Designing a minibinder against a Microbacterium DUF4123 protein

The surface that the binder covers on its target, a DUF4123 domain-containing protein from Microbacterium, takes in a helix bearing hydrophobic and basic side chains, an exposed strand edge, and neighbouring strands and loops dotted with arginines.

Target sequence: MSDQIDADPFWSVVHRRHPDLDIVLLPPDQTTPADSGQDRDAPEPFAHEHLSVVDDTWARLVGHGMPSSVARWIPGPTSDSVCHSVTLTLGDADEAIALAHLRSAADVLTSQGWRVFLPPTGMPRVMADRPSTLGDEQLLFGYAAKNRNLFLRLNSTGLPVGSQTAYELIEAA

Starting binder, 80 residues: NNITMEDVLEFGADLFAIILKESGFNKKRIKVGNIGFTTAKALQEILEDYQKGFMDKKELEQKVKEVMRKVVELVMKVNQ

Computed backbone of the complex, before any changes:
């Protein structure tokens, strides 16, 4: 299965649409660390700590409501790392209240060490990053007026787990 | 509004081919690692964000292009 291009969810589409491209799937990285090397940076404790950061950030930026939560492992800055990505979404959010939260967010985030960017156009939103040990933490806080969604997304710093574990975590997501 | 996952995959696949050729890749055989699945997941997340209203169609297209640029970079590195 992993050696068959027709089973790959992206390369099968590339092959079908561009049959002149000869795609060859390579086996997983042979430098995958031993399982004992993975225990120091185990994904589950890291995800738990990150969820606490996300919840604290929501409390500081919004402080109300029962947002839905989606957490996923996404590719990190290296082939052997992952990032933990959490999106909190509060549906049916009052526009005036949500925009007030967005207007105050820059000062709140700056006080917590974030570098804040305020895009001048598009959906109302605040973007921020913060340097860390493996890549930057990334934050997006926005209001989708069409759907009345107030949302917060935090992506963690990279966690080095090894190429095989990274693949498995992203696949399971 | 009726963008499907197949639409996004096909758009991404076409962009991959265009960007790869523009990057000067000249080999017939293209070696790739296990990034096909991670690419599909990234595209799925972009589509989900679009469906939730976190981005409009123009932003979806730009995000897909950014993913494909990264995919081409990784492929070029593997095949150097």
């Amino acid at each position: 299965m992993s050696d068959q291009i027709d089973a790959d969810p992206f390369w099968s589409v590339v092959h079908r649409r561009h049959p002149d491209l000869d795609i060859v799937l390579l086996p997983p990285d042979q430098t995958t660390p031993a399982d004992s090397g993975q225990d120091r940076d185990a994904p589950e404790p890291f995800a738990h700590e990150h969820l606490s950061v996300v919840d604290d950030t929501w409390a500081r930026l919004v402080g109300h409501g029962m947002p839905s939560s989606v957490a996923r492992w996404i590719p990190g800055p290296t082939s052997d790392s992952v990032c933990h990505s959490v999106t909190l979404t509060l549906g049916d959010a009052d526009e005036a209240i949500a925009l007030a939260h967005l207007r105050s967010a820059a000062d709140v985030l700056t006080s917590q060490g974030w570098r804040v960017f305020l895009p001048p156009t598009g959906m109302p939103r605040v973007m921020a990053d913060r340097p860390s040990t493996l890549g930057d933490e990334q934050l997006l806080f926005g209001y989708a007026a069409k759907n009345r969604n107030l949302f917060l997304r935090l992506n963690s710093t990279g966690l080095p787990v090894g190429s095989q574990t990274a693949y498995e975590l992203i696949e399971a997501a | 509004n009726n963008i499907t996952m197949e639409d996004v995959l096909e758009f991404g696949a076409d962009l991959f081919a265009i960007i790869l050729k523009e990057s000067g890749f000249n080999k017939k055989r293209i070696k790739v690692g296990n990034i096909g699945f991670t690419t599909a997941k990234a595209l799925q997340e972009i589509l989900e964000d679009y469906q939730k209203g976190f981005m409009d169609k123009k932003e979806l297209e730009q995000k897909v292009k950014e993913v494909m640029r990264k995919v081409v970079e990784l492929v070029m590195k593997v095949n150097q």

All structures and binding effects described here are computed rather than measured. Each mutant is made from the best design so far and compared with it, and mutations always refer to the binder.

Q: Is F54W predicted to improve complementarity with the target?

A: Yes, predicted binding improves, and F54W is kept. In a binder loop, Phe54 rests against target Phe151. Trp54 also reaches target Thr87, Met123 and Arg153, and its backbone hydrogen-bonds to target Arg125. The larger ring probably fills this patch better.

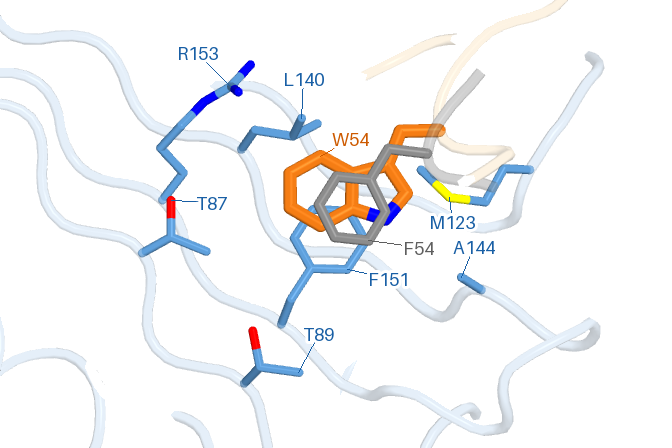
F54W near target Met123, Phe151 and Arg153, with the old side chain gray, the new one orange and target residues blue. Dashes in these pictures mark polar contacts in a single prediction; the text counts only contacts that most of the models share.

Q: Does F37P do anything to predicted binding?

A: Yes, it weakens it in the model. Phe37, in the binder's second helix, lies against target Pro9, Tyr167, Ile170 and Glu171. Proline loses touch with target Ile170, as does binder Lys41, suggesting that the small ring covers too little of this surface.

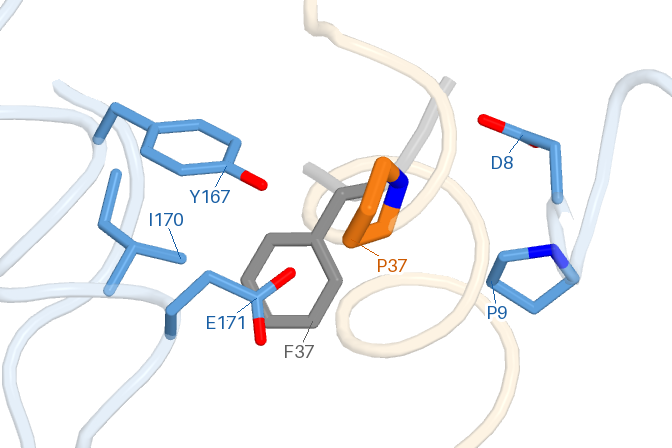
F37P near target Pro9, Tyr167, Ile170 and Glu171.

Q: Up, down or flat: how does G12A affect computed binding?

A: Flat, so it is not kept. Glycine and alanine both only graze target Phe10 from the binder's first helix, so the added methyl group seems to have little to do.

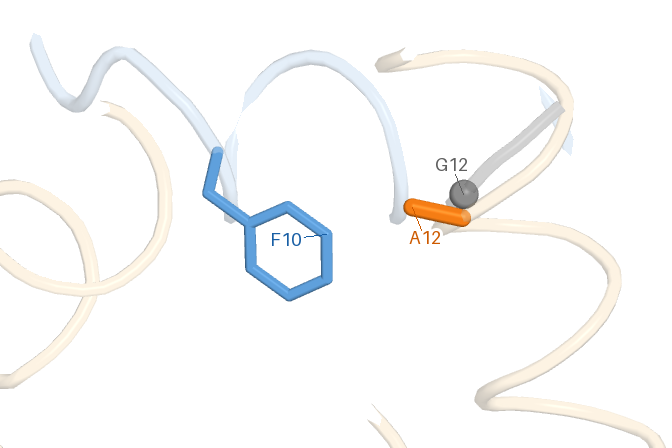
G12A beside target Phe10.

Q: Is the target expected to be bound less tightly after D56T?

A: No, more tightly in the prediction, and D56T is kept. Asp56, in a binder loop, has no lasting contact, and threonine merely brushes target Gly122 and Arg125. Elsewhere, binder Glu45 meets target Ile74 and binder Trp54 meets target Leu140. The benefit may be indirect, since the local contacts do not explain it.

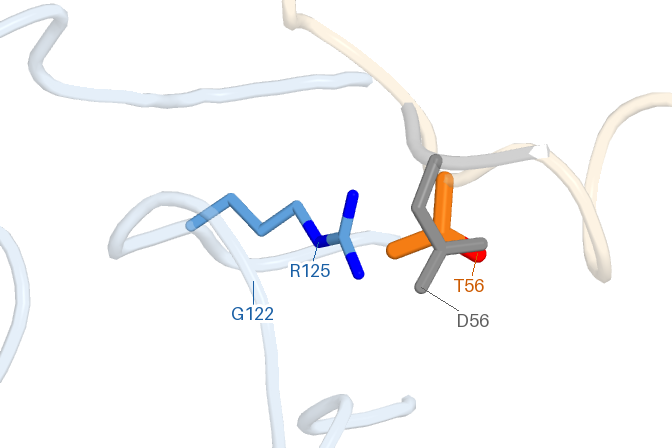
D56T near target Gly122 and Arg125.

Q: Give a verdict on W54S: tighter, looser or the same predicted binding?

A: Much looser. Serine retains the backbone hydrogen bond to target Arg125 but gives up the packing against target Met123, Leu140, Phe151 and Arg153. The ring therefore appears to supply much of this position's value.

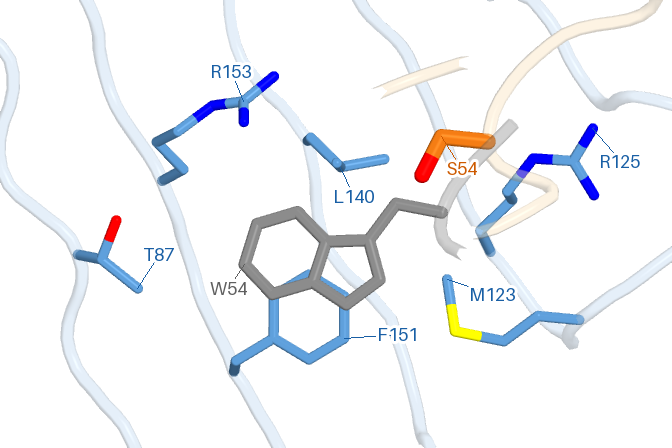
W54S near target Met123, Arg125, Leu140, Phe151 and Arg153.

Q: Does E59R improve the modelled fit to the target?

A: No, predicted binding worsens greatly. Glu59, in the binder's third helix, forms a salt bridge with target Arg125. Arginine finds no stable partner, and binder Trp54 loses its backbone bond to that same target residue. Charge repulsion is a likely cause.

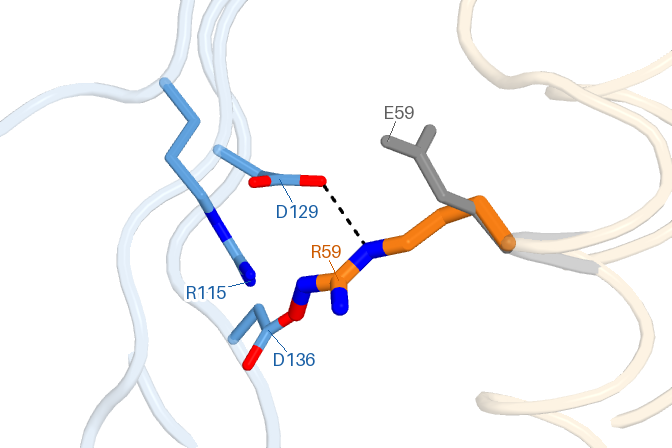
E59R, with the old binder laid onto the new pose, near target Arg115, Asp129 and Asp136.

Q: Does I30V change computed binding at all?

A: Not really, and it is left out. In the binder's strand, either residue packs against target Leu21 and Ile23 and makes backbone hydrogen bonds with target Asp22 and Val24. Both are beta-branched and suit strands, which may explain the tolerance.

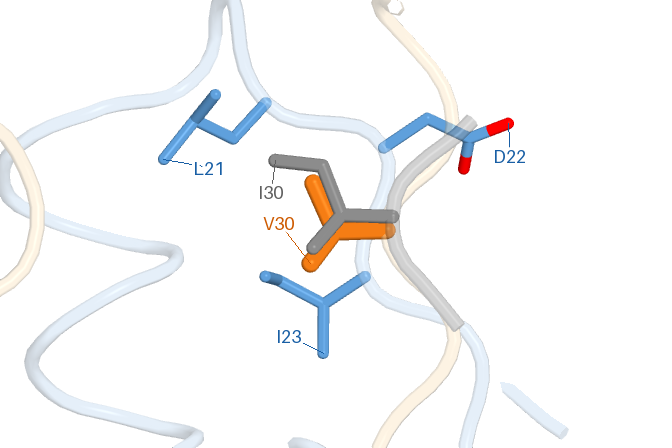
I30V beside target Leu21, Asp22 and Ile23.

Q: Does predicted binding go up, go down or stay flat with F37W?

A: Down, by a large margin. Tryptophan touches target Pro9, Tyr167, Ile170 and Glu171 just as phenylalanine does, so the contacts do not account for the drop. Since proline also fares worse, the site may prefer phenylalanine's size and shape.

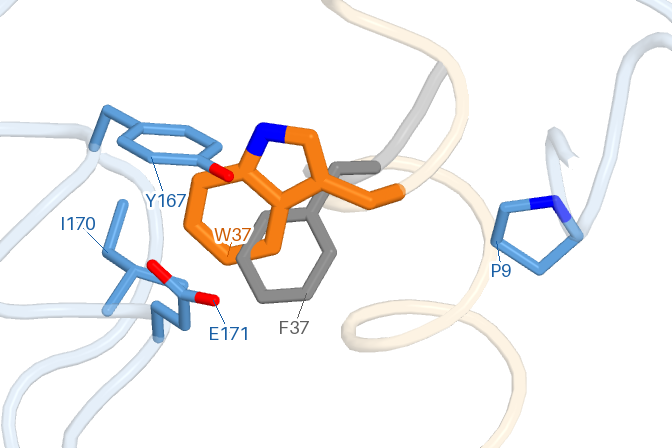
F37W near target Pro9, Tyr167, Ile170 and Glu171.

Q: Will the modelled hold on the target loosen after L74E?

A: No, it is predicted to tighten, and L74E is carried forward. Leu74, in the binder's third helix, makes no consistent contact, whereas glutamate hydrogen-bonds to Ser79 in a target loop. A polar side chain seems to use a partner that leucine cannot.

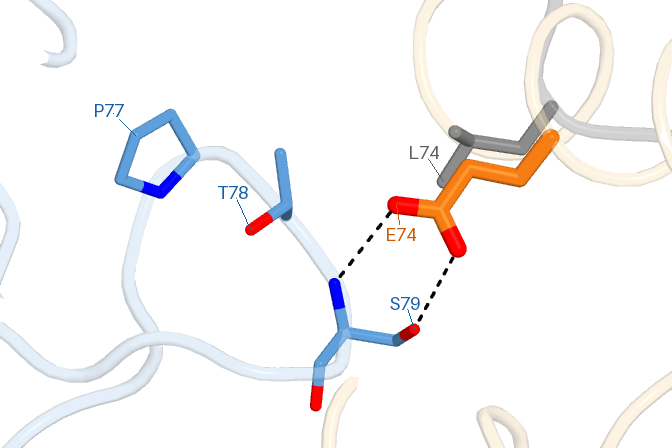
L74E near target Pro77, Thr78 and Ser79.

Q: What is the computed verdict on E10W: tighter, looser or the same?

A: About the same, so binder Glu10 stays. From the first helix, it forms salt bridges with target Arg16 and Arg17. Tryptophan instead lies against target Val13 and Arg17, and binder Glu6 loses its bridge to target Arg16. Added packing may offset the lost charge pairing.

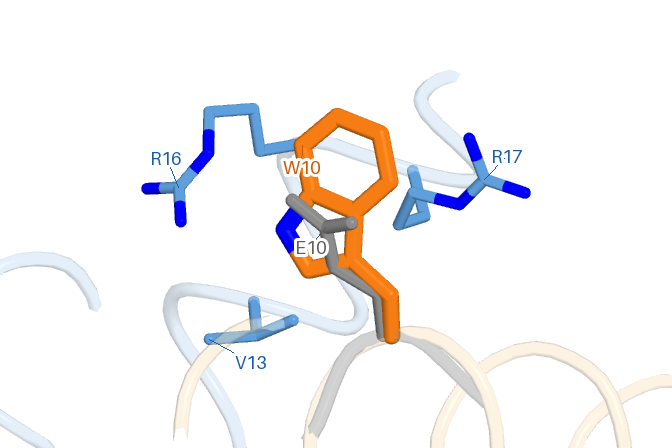
E10W near target Val13, Arg16 and Arg17.

Q: Is K31M expected to improve complementarity at the interface?

A: No, predicted binding is essentially unchanged, and the mutation is dropped. At this binder strand position, lysine and methionine both lean on target Leu26, suggesting that the charge matters little.

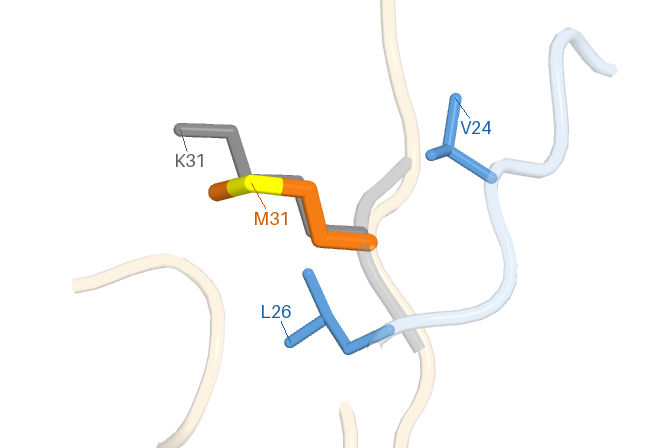
K31M beside target Val24 and Leu26.

Q: Does A13L have any effect on modelled binding?

A: Yes, it is predicted to weaken it. Ala13, in the binder's first helix, sits against target Val13 and Val14. Leucine additionally reaches target Phe10 and Arg17, but binder Glu6, Leu9 and Glu10 lose contacts with the target helix. The extra bulk probably disturbs a close fit.

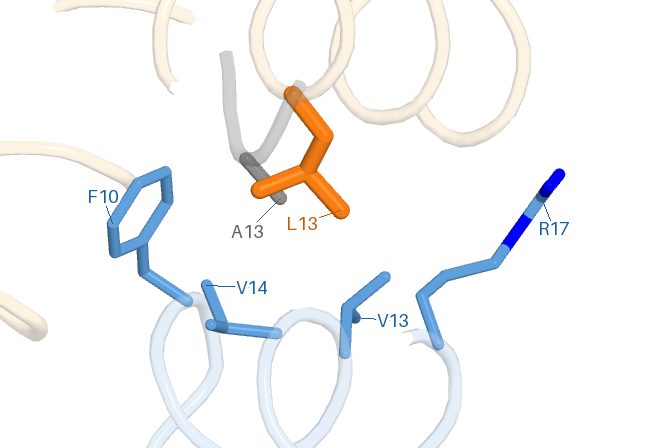
A13L near target Phe10, Val13, Val14 and Arg17.

Q: Up, down or flat: where does K31Y take predicted binding?

A: Flat, so binder Lys31 remains. Tyrosine preserves the contact with target Leu26 and extends to target Val24, with no evident benefit.

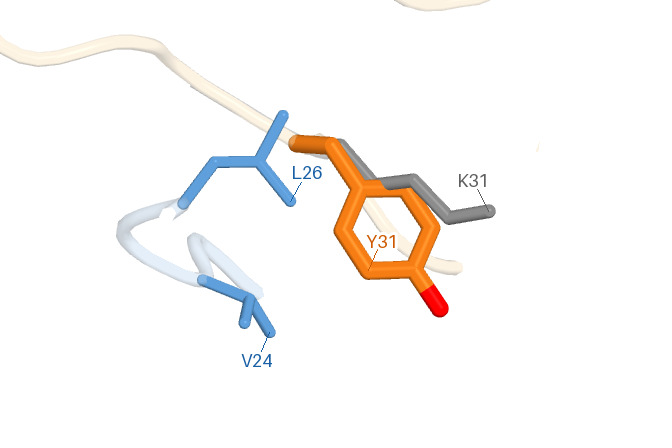
K31Y beside target Val24 and Leu26.

Q: Is the target predicted to be bound less tightly after W54F?

A: Yes, far less tightly. Phenylalanine touches target Thr87 and Phe151 but loses target Met123, Leu140 and Arg153, along with the backbone bond to target Arg125. Binder Glu74 also loses its bond to target Ser79. This reversal supports the idea that the patch needs tryptophan's broad ring.

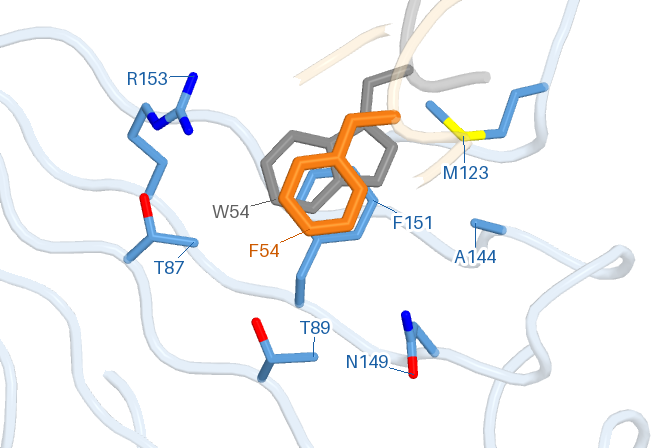
W54F near target Thr87, Met123, Phe151 and Arg153.

Q: Give a verdict on G33E with M55I: tighter, looser or the same computed binding?

A: Tighter, and both loop mutations are kept. Binder Gly33 only skims target Trp11 and Leu25, while Glu33 makes a backbone hydrogen bond to that tryptophan. Binder Met55 lightly touches target Arg125, and isoleucine also grazes target Met127. Because the mutations arrive together, neither can be given the credit.

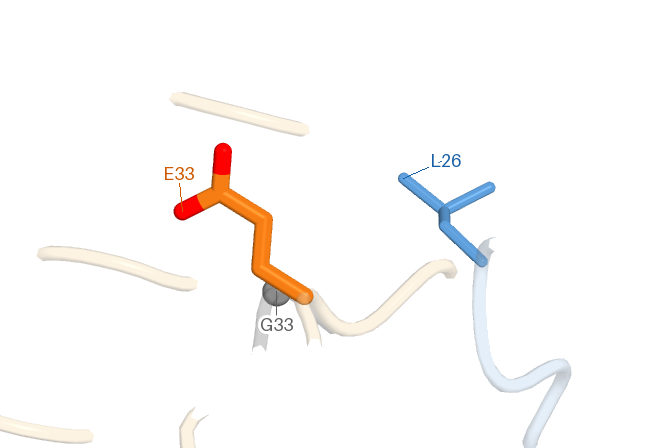
G33E near target Leu26.

Q: Does E10W improve the modelled fit in this updated design?

A: No, predicted binding is again about level, and Glu10 is retained. Tryptophan rests on target Arg17 but forfeits the salt bridges, while binder Glu6 loses its bridge to target Arg16 and binder Glu33 its bond to target Trp11. The contacts leave unclear why these losses cost so little.

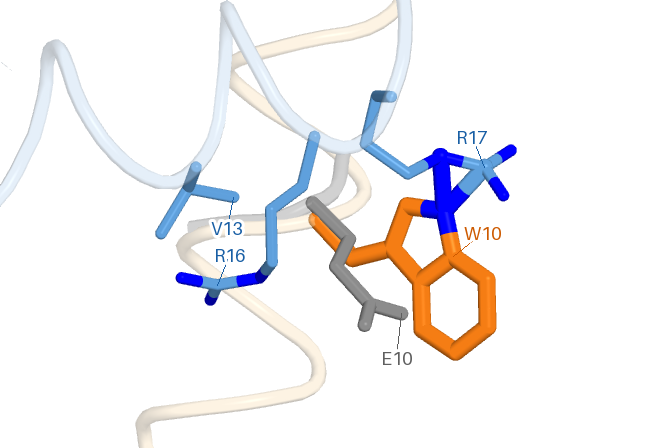
E10W beside target Val13, Arg16 and Arg17.

Q: Do A17P and A42S together do anything to predicted binding?

A: Not really, and neither is kept. In the binder's first helix, Pro17 maintains alanine's contact with target His18 and adds target Leu21. In the second, Ser42 only brushes target Pro75, where alanine packs against it. The mutations may each be neutral or may cancel out.

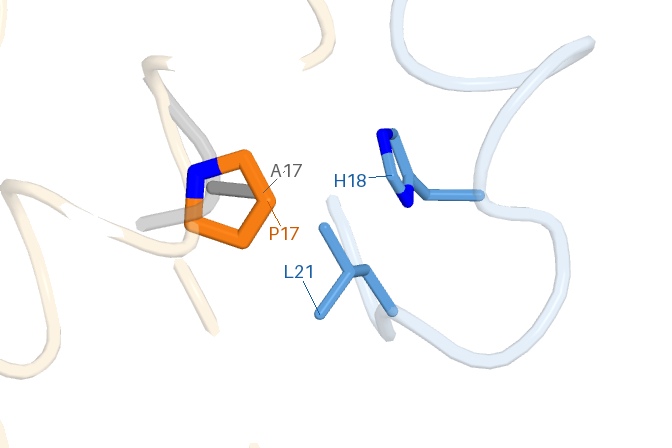
A17P near target His18 and Leu21.

The best design overall combines G33E, F54W, M55I, D56T and L74E. It is predicted to bind far better than the start, with a confidently modelled interface.

Its sequence: NNITMEDVLEFGADLFAIILKESGFNKKRIKVENIGFTTAKALQEILEDYQKGWITKKELEQKVKEVMRKVVEEVMKVNQ

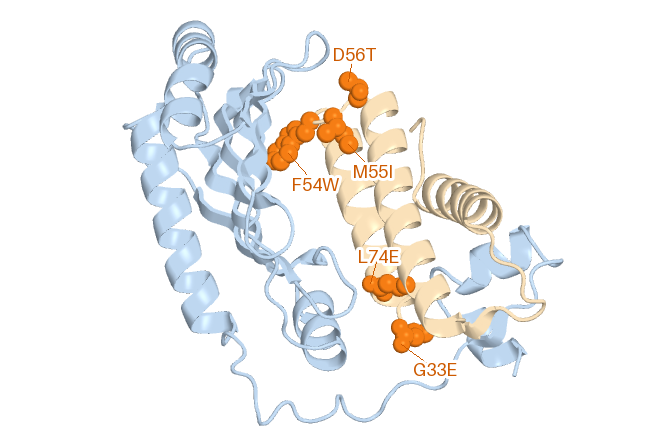
The whole final complex, with the target pale blue, the binder pale orange and side chains that differ from the start as orange spheres.

Against this target, the predictions favor tryptophan at binder position 54, over target Met123, Leu140 and Phe151, and phenylalanine at 37, against target Tyr167 and Ile170. They favor glutamate at binder positions 59 and 74, paired with target Arg125 and Ser79 respectively, and a small side chain at binder position 13. Binder Thr56 and the combination of Glu33 with Ile55 also help, for less certain reasons.

The modelled interface further rests on backbone pairing between binder residues 30 and 32 and the target's strand edge, and on hydrophobic cover for target Phe10 and Trp11. Binder positions 10, 12, 30 and 31 tolerate the mutations tried without gain. The predictions argue against a smaller residue at 54, a positive charge at 59, proline or tryptophan at 37, and added bulk at 13.